# A nanobody against a Deltaproteobacteria transcriptional repressor

The site on this transcriptional repressor from a Deltaproteobacteria bacterium mixes oily side chains with acids and bases, across helices, strands and loops. A nanobody has to cover the nonpolar surface without leaving nearby charges stripped of water and unpaired. All structures and effects described here came from computation, and none from experiment.

Target sequence: MKMKNVIKKKWTLQREVLFRLIKEEGHIDADELYRKAKLICPNIGLATVYRNLKLFKDLGLIKEVRFDEPHSHYEFLRGSEHHHFVCSKCGALIEFDASLLKSFKEKLEKKHGLKVEEMEVQVKGLCNSCREEKK

Starting nanobody: QVQLQESGGGLVQAGGSLRLSCKASGILVSLASMTWYRQAPGKERELVALIDVFGNTATVDSVKGRFTISRDNVQNTVYLEMNNLKPEDTAVYYCNAARITSAVDYWGQGTQVTVSS

Predicted structure:
């Protein structure tokens, strides 16, 4: 199977902090998120917060709710399945083909007589760039 | 089955120190984002310290320089070293584990930390 150019999204400490804050609040606007995040990551800028909100939306982890402007609210999406490869060296986050996971799910159900209601897979290793790096 | 078991809480005088432990089973702390939260009476639960899957750490400003989160992958345990404790640090402290981008996370029962003046 040939993967198209997947945009590498490095999963950084600041991203983890922002994601955790949104998850804990369930619902939050960008200004409140920024204010809470600065208490943990004092060097974080507002542009970084918005860049990460866009990333989380693109990954299907949150949704934007426009509620009587002027600012958007963001809601954490609790029921979504997310399957990622994480590079242990550079933090690159790569989404992989859901069809592979579907095949695995089907094999589990058939072999063991199970009904799989939820599955979450995270794989940690080296991305192609870090794997090819000379020591 | 994932289980997180906190220990190390207790009563301590202001200026004192405690080390909290969170022993995990059913999940590898090396593959999870591990977080300490705290909740004081009448207040919202707040993130105190986090260690990500790469070993990078963050702490909330009110405890910066006083609290240190660390991880022992061999013992599958996360620690919170708390120094120069203040009465405002009084809370129930909870260990939390979650894989990257996961909607599912796991919580311990919490351990009480009480700092008297």
């Amino acid at each position: 199977m040939k993967m198209k150019n997947v945009i590498k999204k490095k999963w950084t400490l600041q991203r983890e902090v922002l994601f955790r804050l949104i998850k804990e609040e369930g619902h939050i606007d960008a200004d409140e998120l920024y204010r809470k995040a600065k208490l943990i990551c004092p060097n974080i800028g507002l542009a970084t917060v918005y860049r990460n909100l866009k990333l989380f939306k693109d990954l299907g982890l949150i949704k934007e709710v426009r509620f009587d402007e002027p600012h958007s609210h963001y809601e954490f999406l609790r029921g979504s399945e997310h399957h990622h490869f994480v590079c242990s060296k550079c933090g690159a986050l790569i989404e992989f083909d859901a069809s592979l996971l579907k095949s695995f799910k089907e094999k589990l159900e058939k072999k063991h007589g199970l009904k799989v209601e939820e599955m979450e897979v995270q794989v940690k290793g080296l991305c192609n760039s870090c794997r090819e790096e000379k020591k | 089955q994932v289980q997180l078991q906190e220990s190390g809480g207790g009563l301590v005088q202001a200026g004192g120190s405690l080390r909290l432990s969170c022993k995990a089973s059913g999940i590898l702390v090396s593959l999870a984002s591990m977080t300490w939260y705290r909740q004081a009476p009448g207040k919202e639960r707040e993130l105190v310290a986090l260690i990500d899957v790469f070993g990078n750490t963050a702490t909330v400003d009110s405890v910066k320089g006083r609290f240190t989160i660390s991880r022992d992958n061999v013992q599958n345990t996360v620690y919170l070293e708390m120094n120069n404790l203040k009465p405002e640090d009084t809370a129930v402290y909870y260990c939390n584990a979650a894989r990257i981008t996961s909607a599912v996370d796991y919580w311990g029962q919490g351990t009480q930390v009480t700092v008297s003046s």

Residues are numbered sequentially along each chain, without an antibody numbering scheme.

## CDR3 and the surface around target W11

The combination S33V, A58V, T101F and V104Y was predicted to leave binding about the same as the start. In CDR3, F101 gave up threonine's hydrogen bond to the target's H84 but reached further, including to F19 and L93, while Y104 hydrogen-bonded to target E118. Losing the salt bridge from binder R45 to target E24 may have offset this. The starting design remained the current lead.

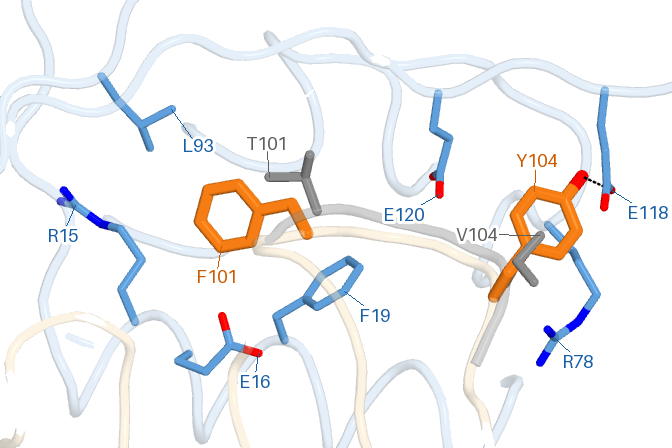
T101F and V104Y near target R15, F19, L93 and E118, with old side chains gray, new ones orange and target residues blue. Here and below, any dashes link polar atoms that lie close in one sampled model; the discussion ignores those that don't recur across predictions.

A variant with S33V, M34V and I100M was expected to be a stronger binder and became the current lead. M100 kept isoleucine's packing on target W11 and its backbone hydrogen bond to Q122, and extended to V86 and L93, plausibly because an unbranched chain reaches further. In CDR1, V33 still lay against target E16, without serine's hydrogen bond, and V34 made no lasting contact. No mutation could be credited alone.

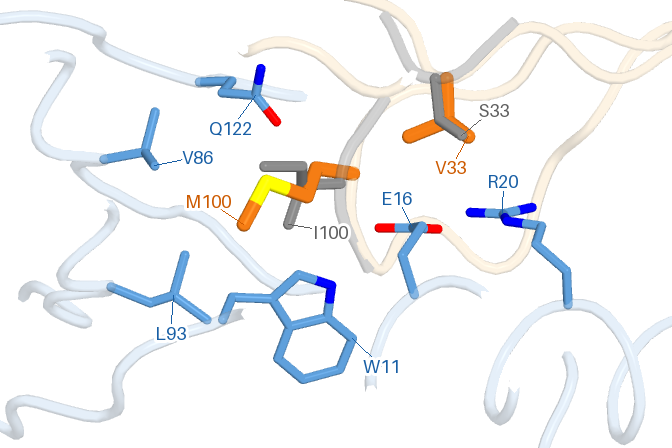
I100M and S33V with target W11, E16, V86, L93 and Q122.

## CDR2 and the target's helical face

Together, L50V, T59I and D105K were predicted to weaken binding greatly, and no reliable complex emerged. In the current lead, L50 rested on target E16 and R20, T59 only grazed the target, and D105 paired with target K23. Shortening the leucine and facing one lysine with another were both plausible causes.

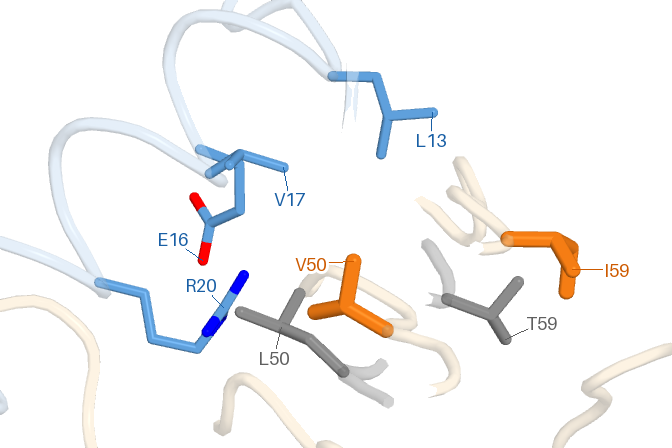
L50V and T59I near target L13, E16, V17 and R20.

With D52F, F54M, M100T and V104N, the nanobody was expected to be a weaker binder. F52 gained packing from target W11 to E16, M54 lay along the S88–G91 loop, and N104 hydrogen-bonded to E118. The short T100, however, kept only W11, losing V86, L93 and the backbone bond to Q122, which may have outweighed those gains.

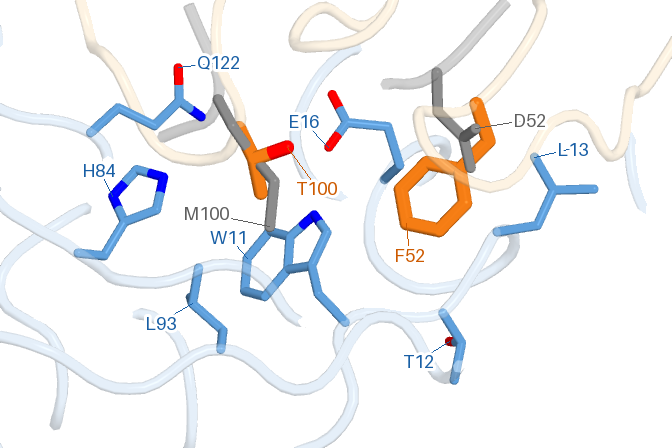
M100T and D52F with target W11, L13, E16, L93 and Q122.

N56R with T101V was predicted to strengthen binding, and both were carried forward. Where asparagine had only touched target L13, R56 also covered T12 and hydrogen-bonded to the W11 backbone. V101 replaced a hydroxyl with a methyl, trading the hydrogen bond to target H84 for packing on H84 and L93, which probably suited this largely nonpolar pocket. The gain came despite lost backbone bonds to target Q122 and K124.

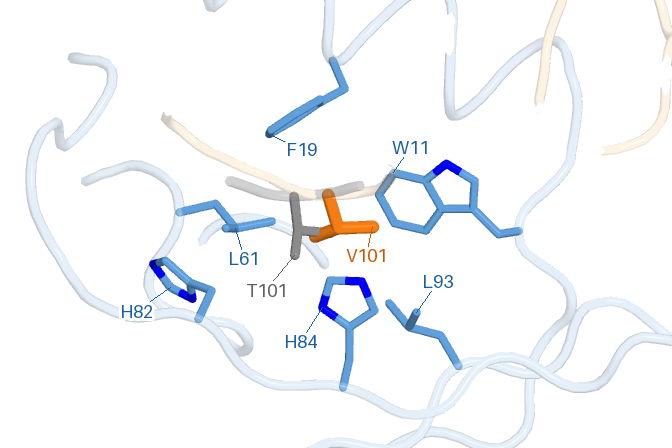
T101V among target W11, F19, L61, H84 and L93.

## The pocket at target H84 and its surroundings

The set T59M, R99L and V101Y was predicted to weaken binding. Y101 kept valine's partners and added target L59, L99 made a backbone hydrogen bond to R20, and M59 stayed peripheral, while binder V60 lost its packing on target I40. Burying the tyrosine hydroxyl or removing arginine from near target E120 could have been costly, but the contacts did not settle it.

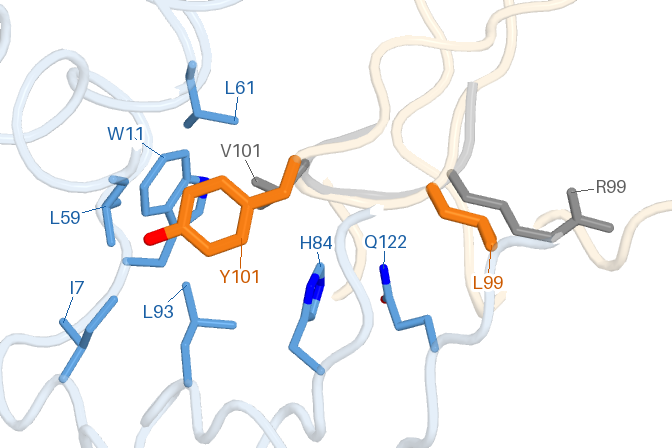
V101Y and R99L with target W11, L59, L61, H84 and Q122.

F54M, V101F and D105E left predicted binding essentially unchanged, so the current lead stood. F101 added target F19 and H82, M54 added K89 and C90, and E105 formed salt bridges with both R20 and K23. Losses elsewhere, including binder E44's salt bridge to target K36, may have cancelled the benefit.

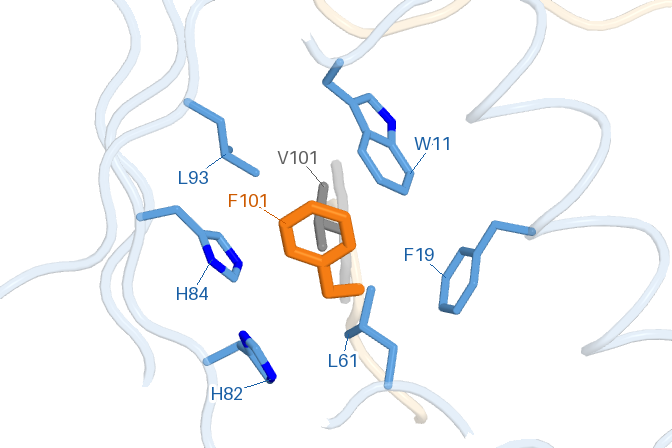
V101F among target W11, F19, L61, H82, H84 and L93.

A variant carrying S30F, T57S and V104H was also expected to bind about as well as the current lead, and was set aside. F30 only brushed target K124, S57 stayed as marginal as threonine near L13, and H104 found no stable partner. Mutations with so little contact presumably had little to offer.

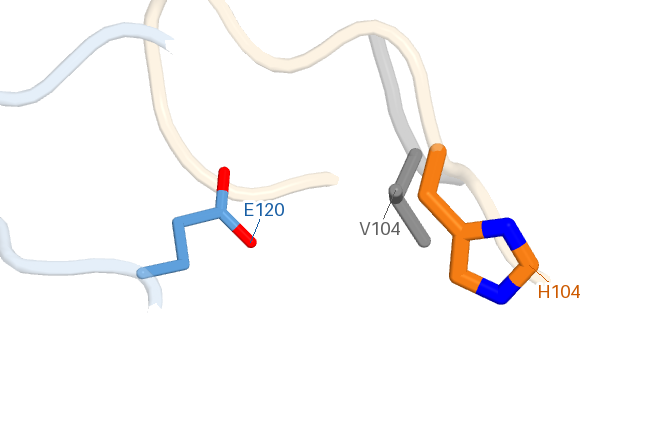
V104H near target E120.

## Packing across target L13, E16 and W11

Pairing V33I with L50W was predicted to weaken binding sharply, leaving no credible bound arrangement. Both original residues packed on target E16, and both replacements were larger, so crowding was a reasonable inference. Position 50 had now fared badly with a smaller and a larger residue, though never mutated alone.

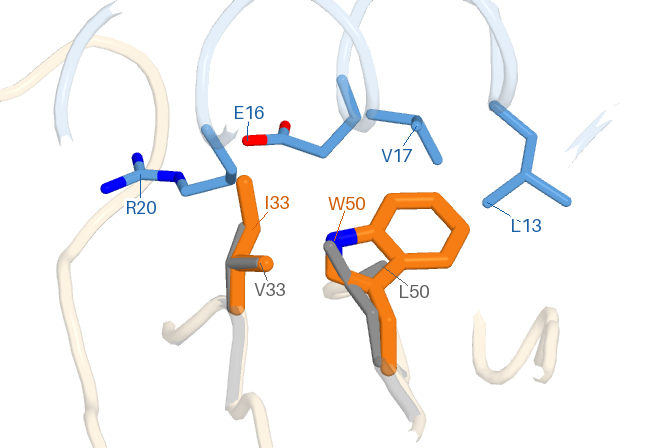
L50W and V33I laid onto the earlier design's pose, near target L13, E16, V17 and R20.

M100L, V101F and V104T gave what was expected to be a weaker binder. L100 kept target W11 and the Q122 backbone bond but lost V86 and the backbone bond to H84. F101 reached only the residues valine already touched, and T104 remained at the margin. As with threonine, a branched residue at 100 seemed to cover less than methionine.

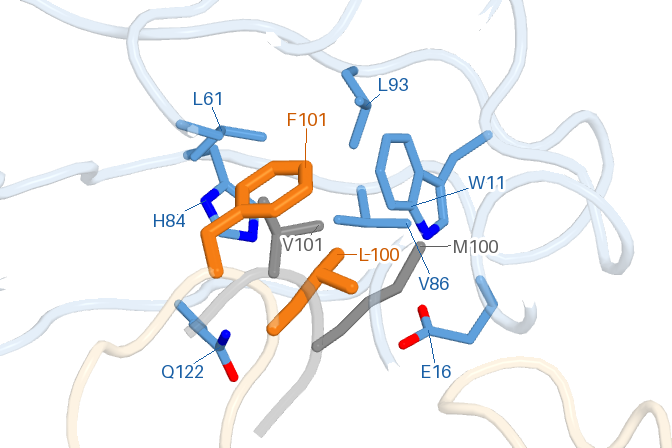
V101F and M100L with target W11, L61, H84, V86 and Q122.

## Charged and polar positions

Introducing A58I, A98D and D105Y was predicted to weaken binding. I58 found nothing beyond alanine's partner, target L13. D98 paired with target R20 and K23 but sat close to the acidic E16, and Y105 kept only packing on K23. Binder E44 and R45 also lost their salt bridges, so the new ion pairs apparently came at too high a price.

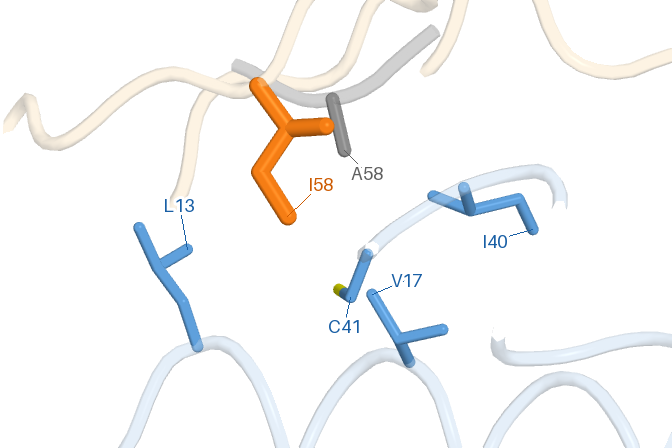
A58I near target L13, V17, I40 and C41.

The variant with L31M, V33N and A58E was expected to be a far weaker binder, with no dependable complex to inspect. L31 had been marginal, while V33 packed on target E16 and A58 on L13. Putting a carboxylate against that leucine may have been unfavorable, although the mutations were not separated.

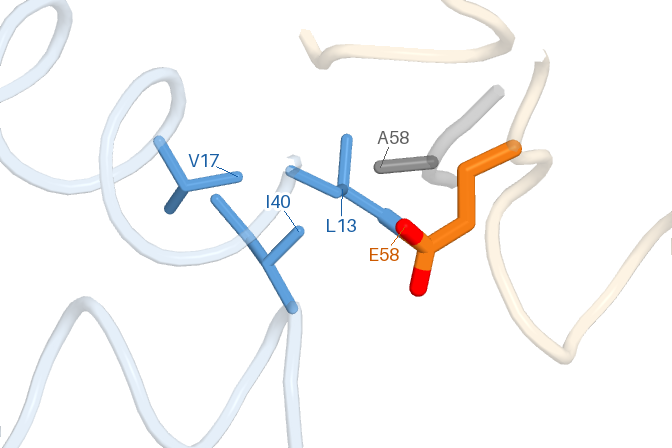
A58E near target L13, V17 and I40.

Weaker binding was also predicted for L31N, D52N, R56F and T59V. N31 gained a hydrogen bond to target K124, N52 packed on E16, and V59 stayed peripheral. F56 kept L13 but lost T12 and the bond to the W11 backbone, which a phenyl ring cannot donate, a possible reason for the decline.

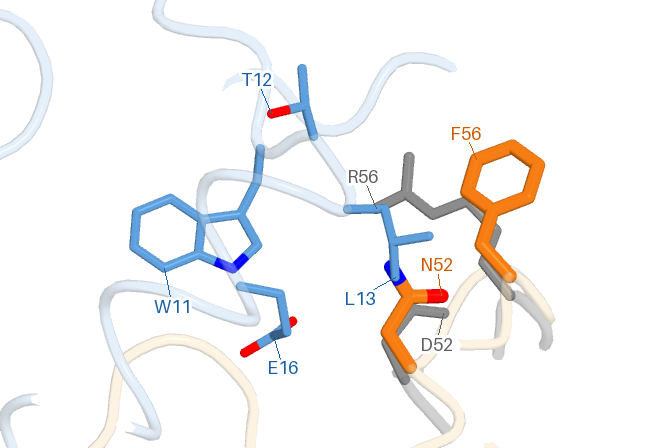
R56F and D52N with target W11, T12, L13 and E16.

F54M, N96H, V101F and V104H together were predicted to strengthen binding, and this variant became the current lead. M54 spread along the target's S88–G91 loop, and F101 added F19 and H82. H96 packed on and hydrogen-bonded to target R20, where asparagine had lacked a partner, and H104 bonded to E118. F54M with V101F had been neutral alongside D105E, as had V104H in another set, so H96 or the combination may have made the difference.

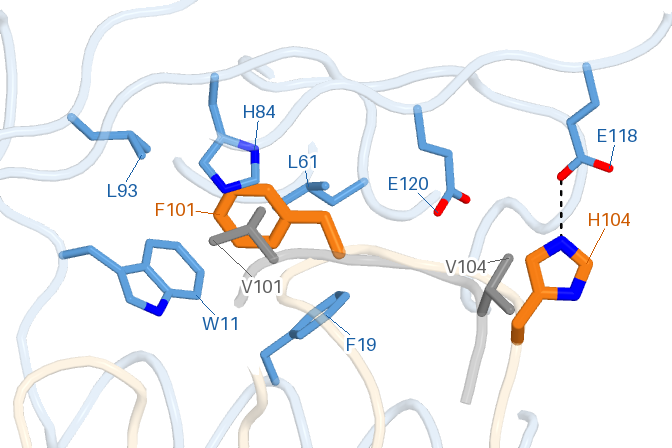
V101F and V104H with target W11, F19, H84, L93 and E118.

For L31S, D52E, T59R and D105Y, the prediction was much weaker binding, without a trustworthy pose. The mutations removed L31's packing on target K124 and D105's salt bridges to R20 and K23, either of which could have mattered. Positions 52 and 59 had made little contact.

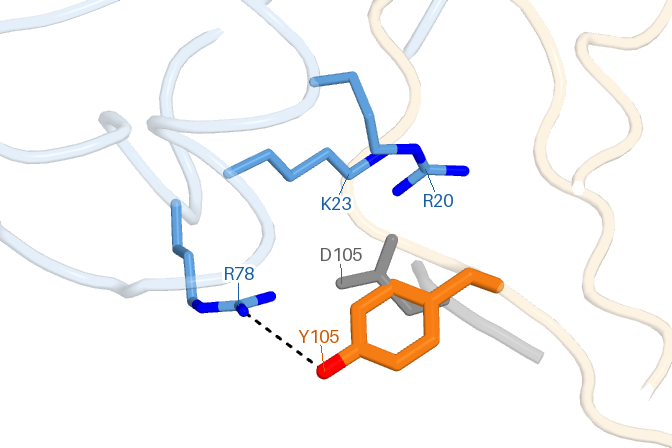
D105Y near target R20, K23 and R78.

D52L with S102D was expected to make a much weaker binder. L52 gained packing on target L13 and E16. D102 kept its backbone bond to K23, but replaced serine's hydrogen bond to target E120 with a clash of negative charges, a likely cause. Binder E44 and R45 lost their salt bridges too.

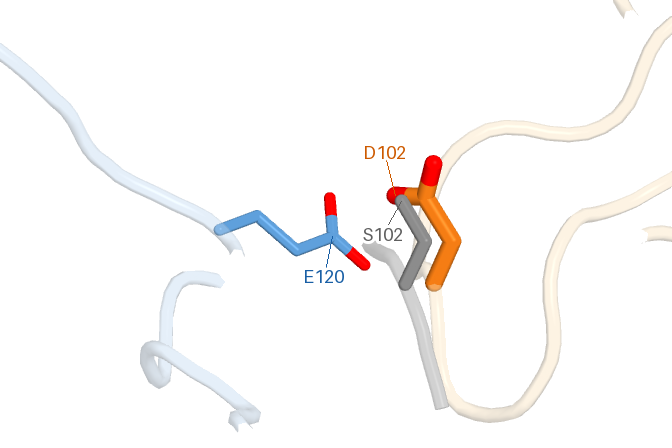
S102D next to target E120.

## What the target wants

The best design overall carried S33V, M34V, F54M, N56R, N96H, I100M, T101F and V104H. It was expected to be a far stronger binder than the start, although its modelled interface was only moderately confident.

Final nanobody: QVQLQESGGGLVQAGGSLRLSCKASGILVSLAVVTWYRQAPGKERELVALIDVMGRTATVDSVKGRFTISRDNVQNTVYLEMNNLKPEDTAVYYCHAARMFSAHDYWGQGTQVTVSS

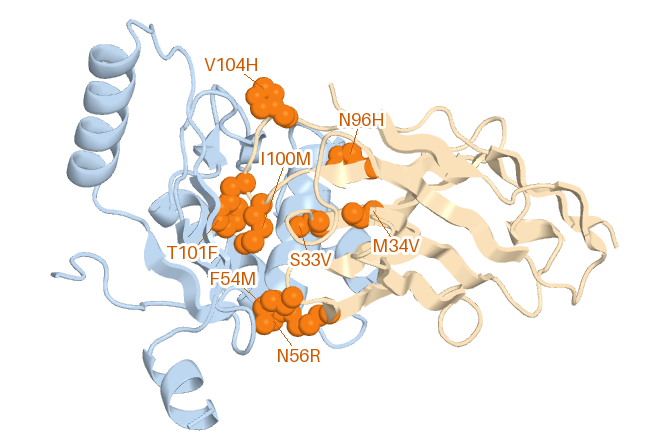
The whole final complex, target pale blue and binder pale orange, with side chains that differ from the start as orange spheres.

The predictions favored a nonpolar CDR3 core: flexible methionine at 100 across target W11 and V86, and valine or phenylalanine at 101 in the pocket of W11, L61, H84 and L93. Around it they favored polar partners, with binder H96 for target R20, S102 for E120, H104 for E118, and an acid at 105 for R20 and K23. Outside CDR3, they favored R56 at the target's W11 backbone, modestly sized V33 and L50 on E16, and framework salt bridges from E44 and R45 to target K36 and E24.

They disfavored acids near the target's own acids or against L13, loss of the charge at 105, resizing L50, and threonine or leucine at 100. Every variant that replaced binder L31, D52 or T59 also fared worse, for reasons the contacts left unclear. Since mutations always came in groups, these preferences remained inferences.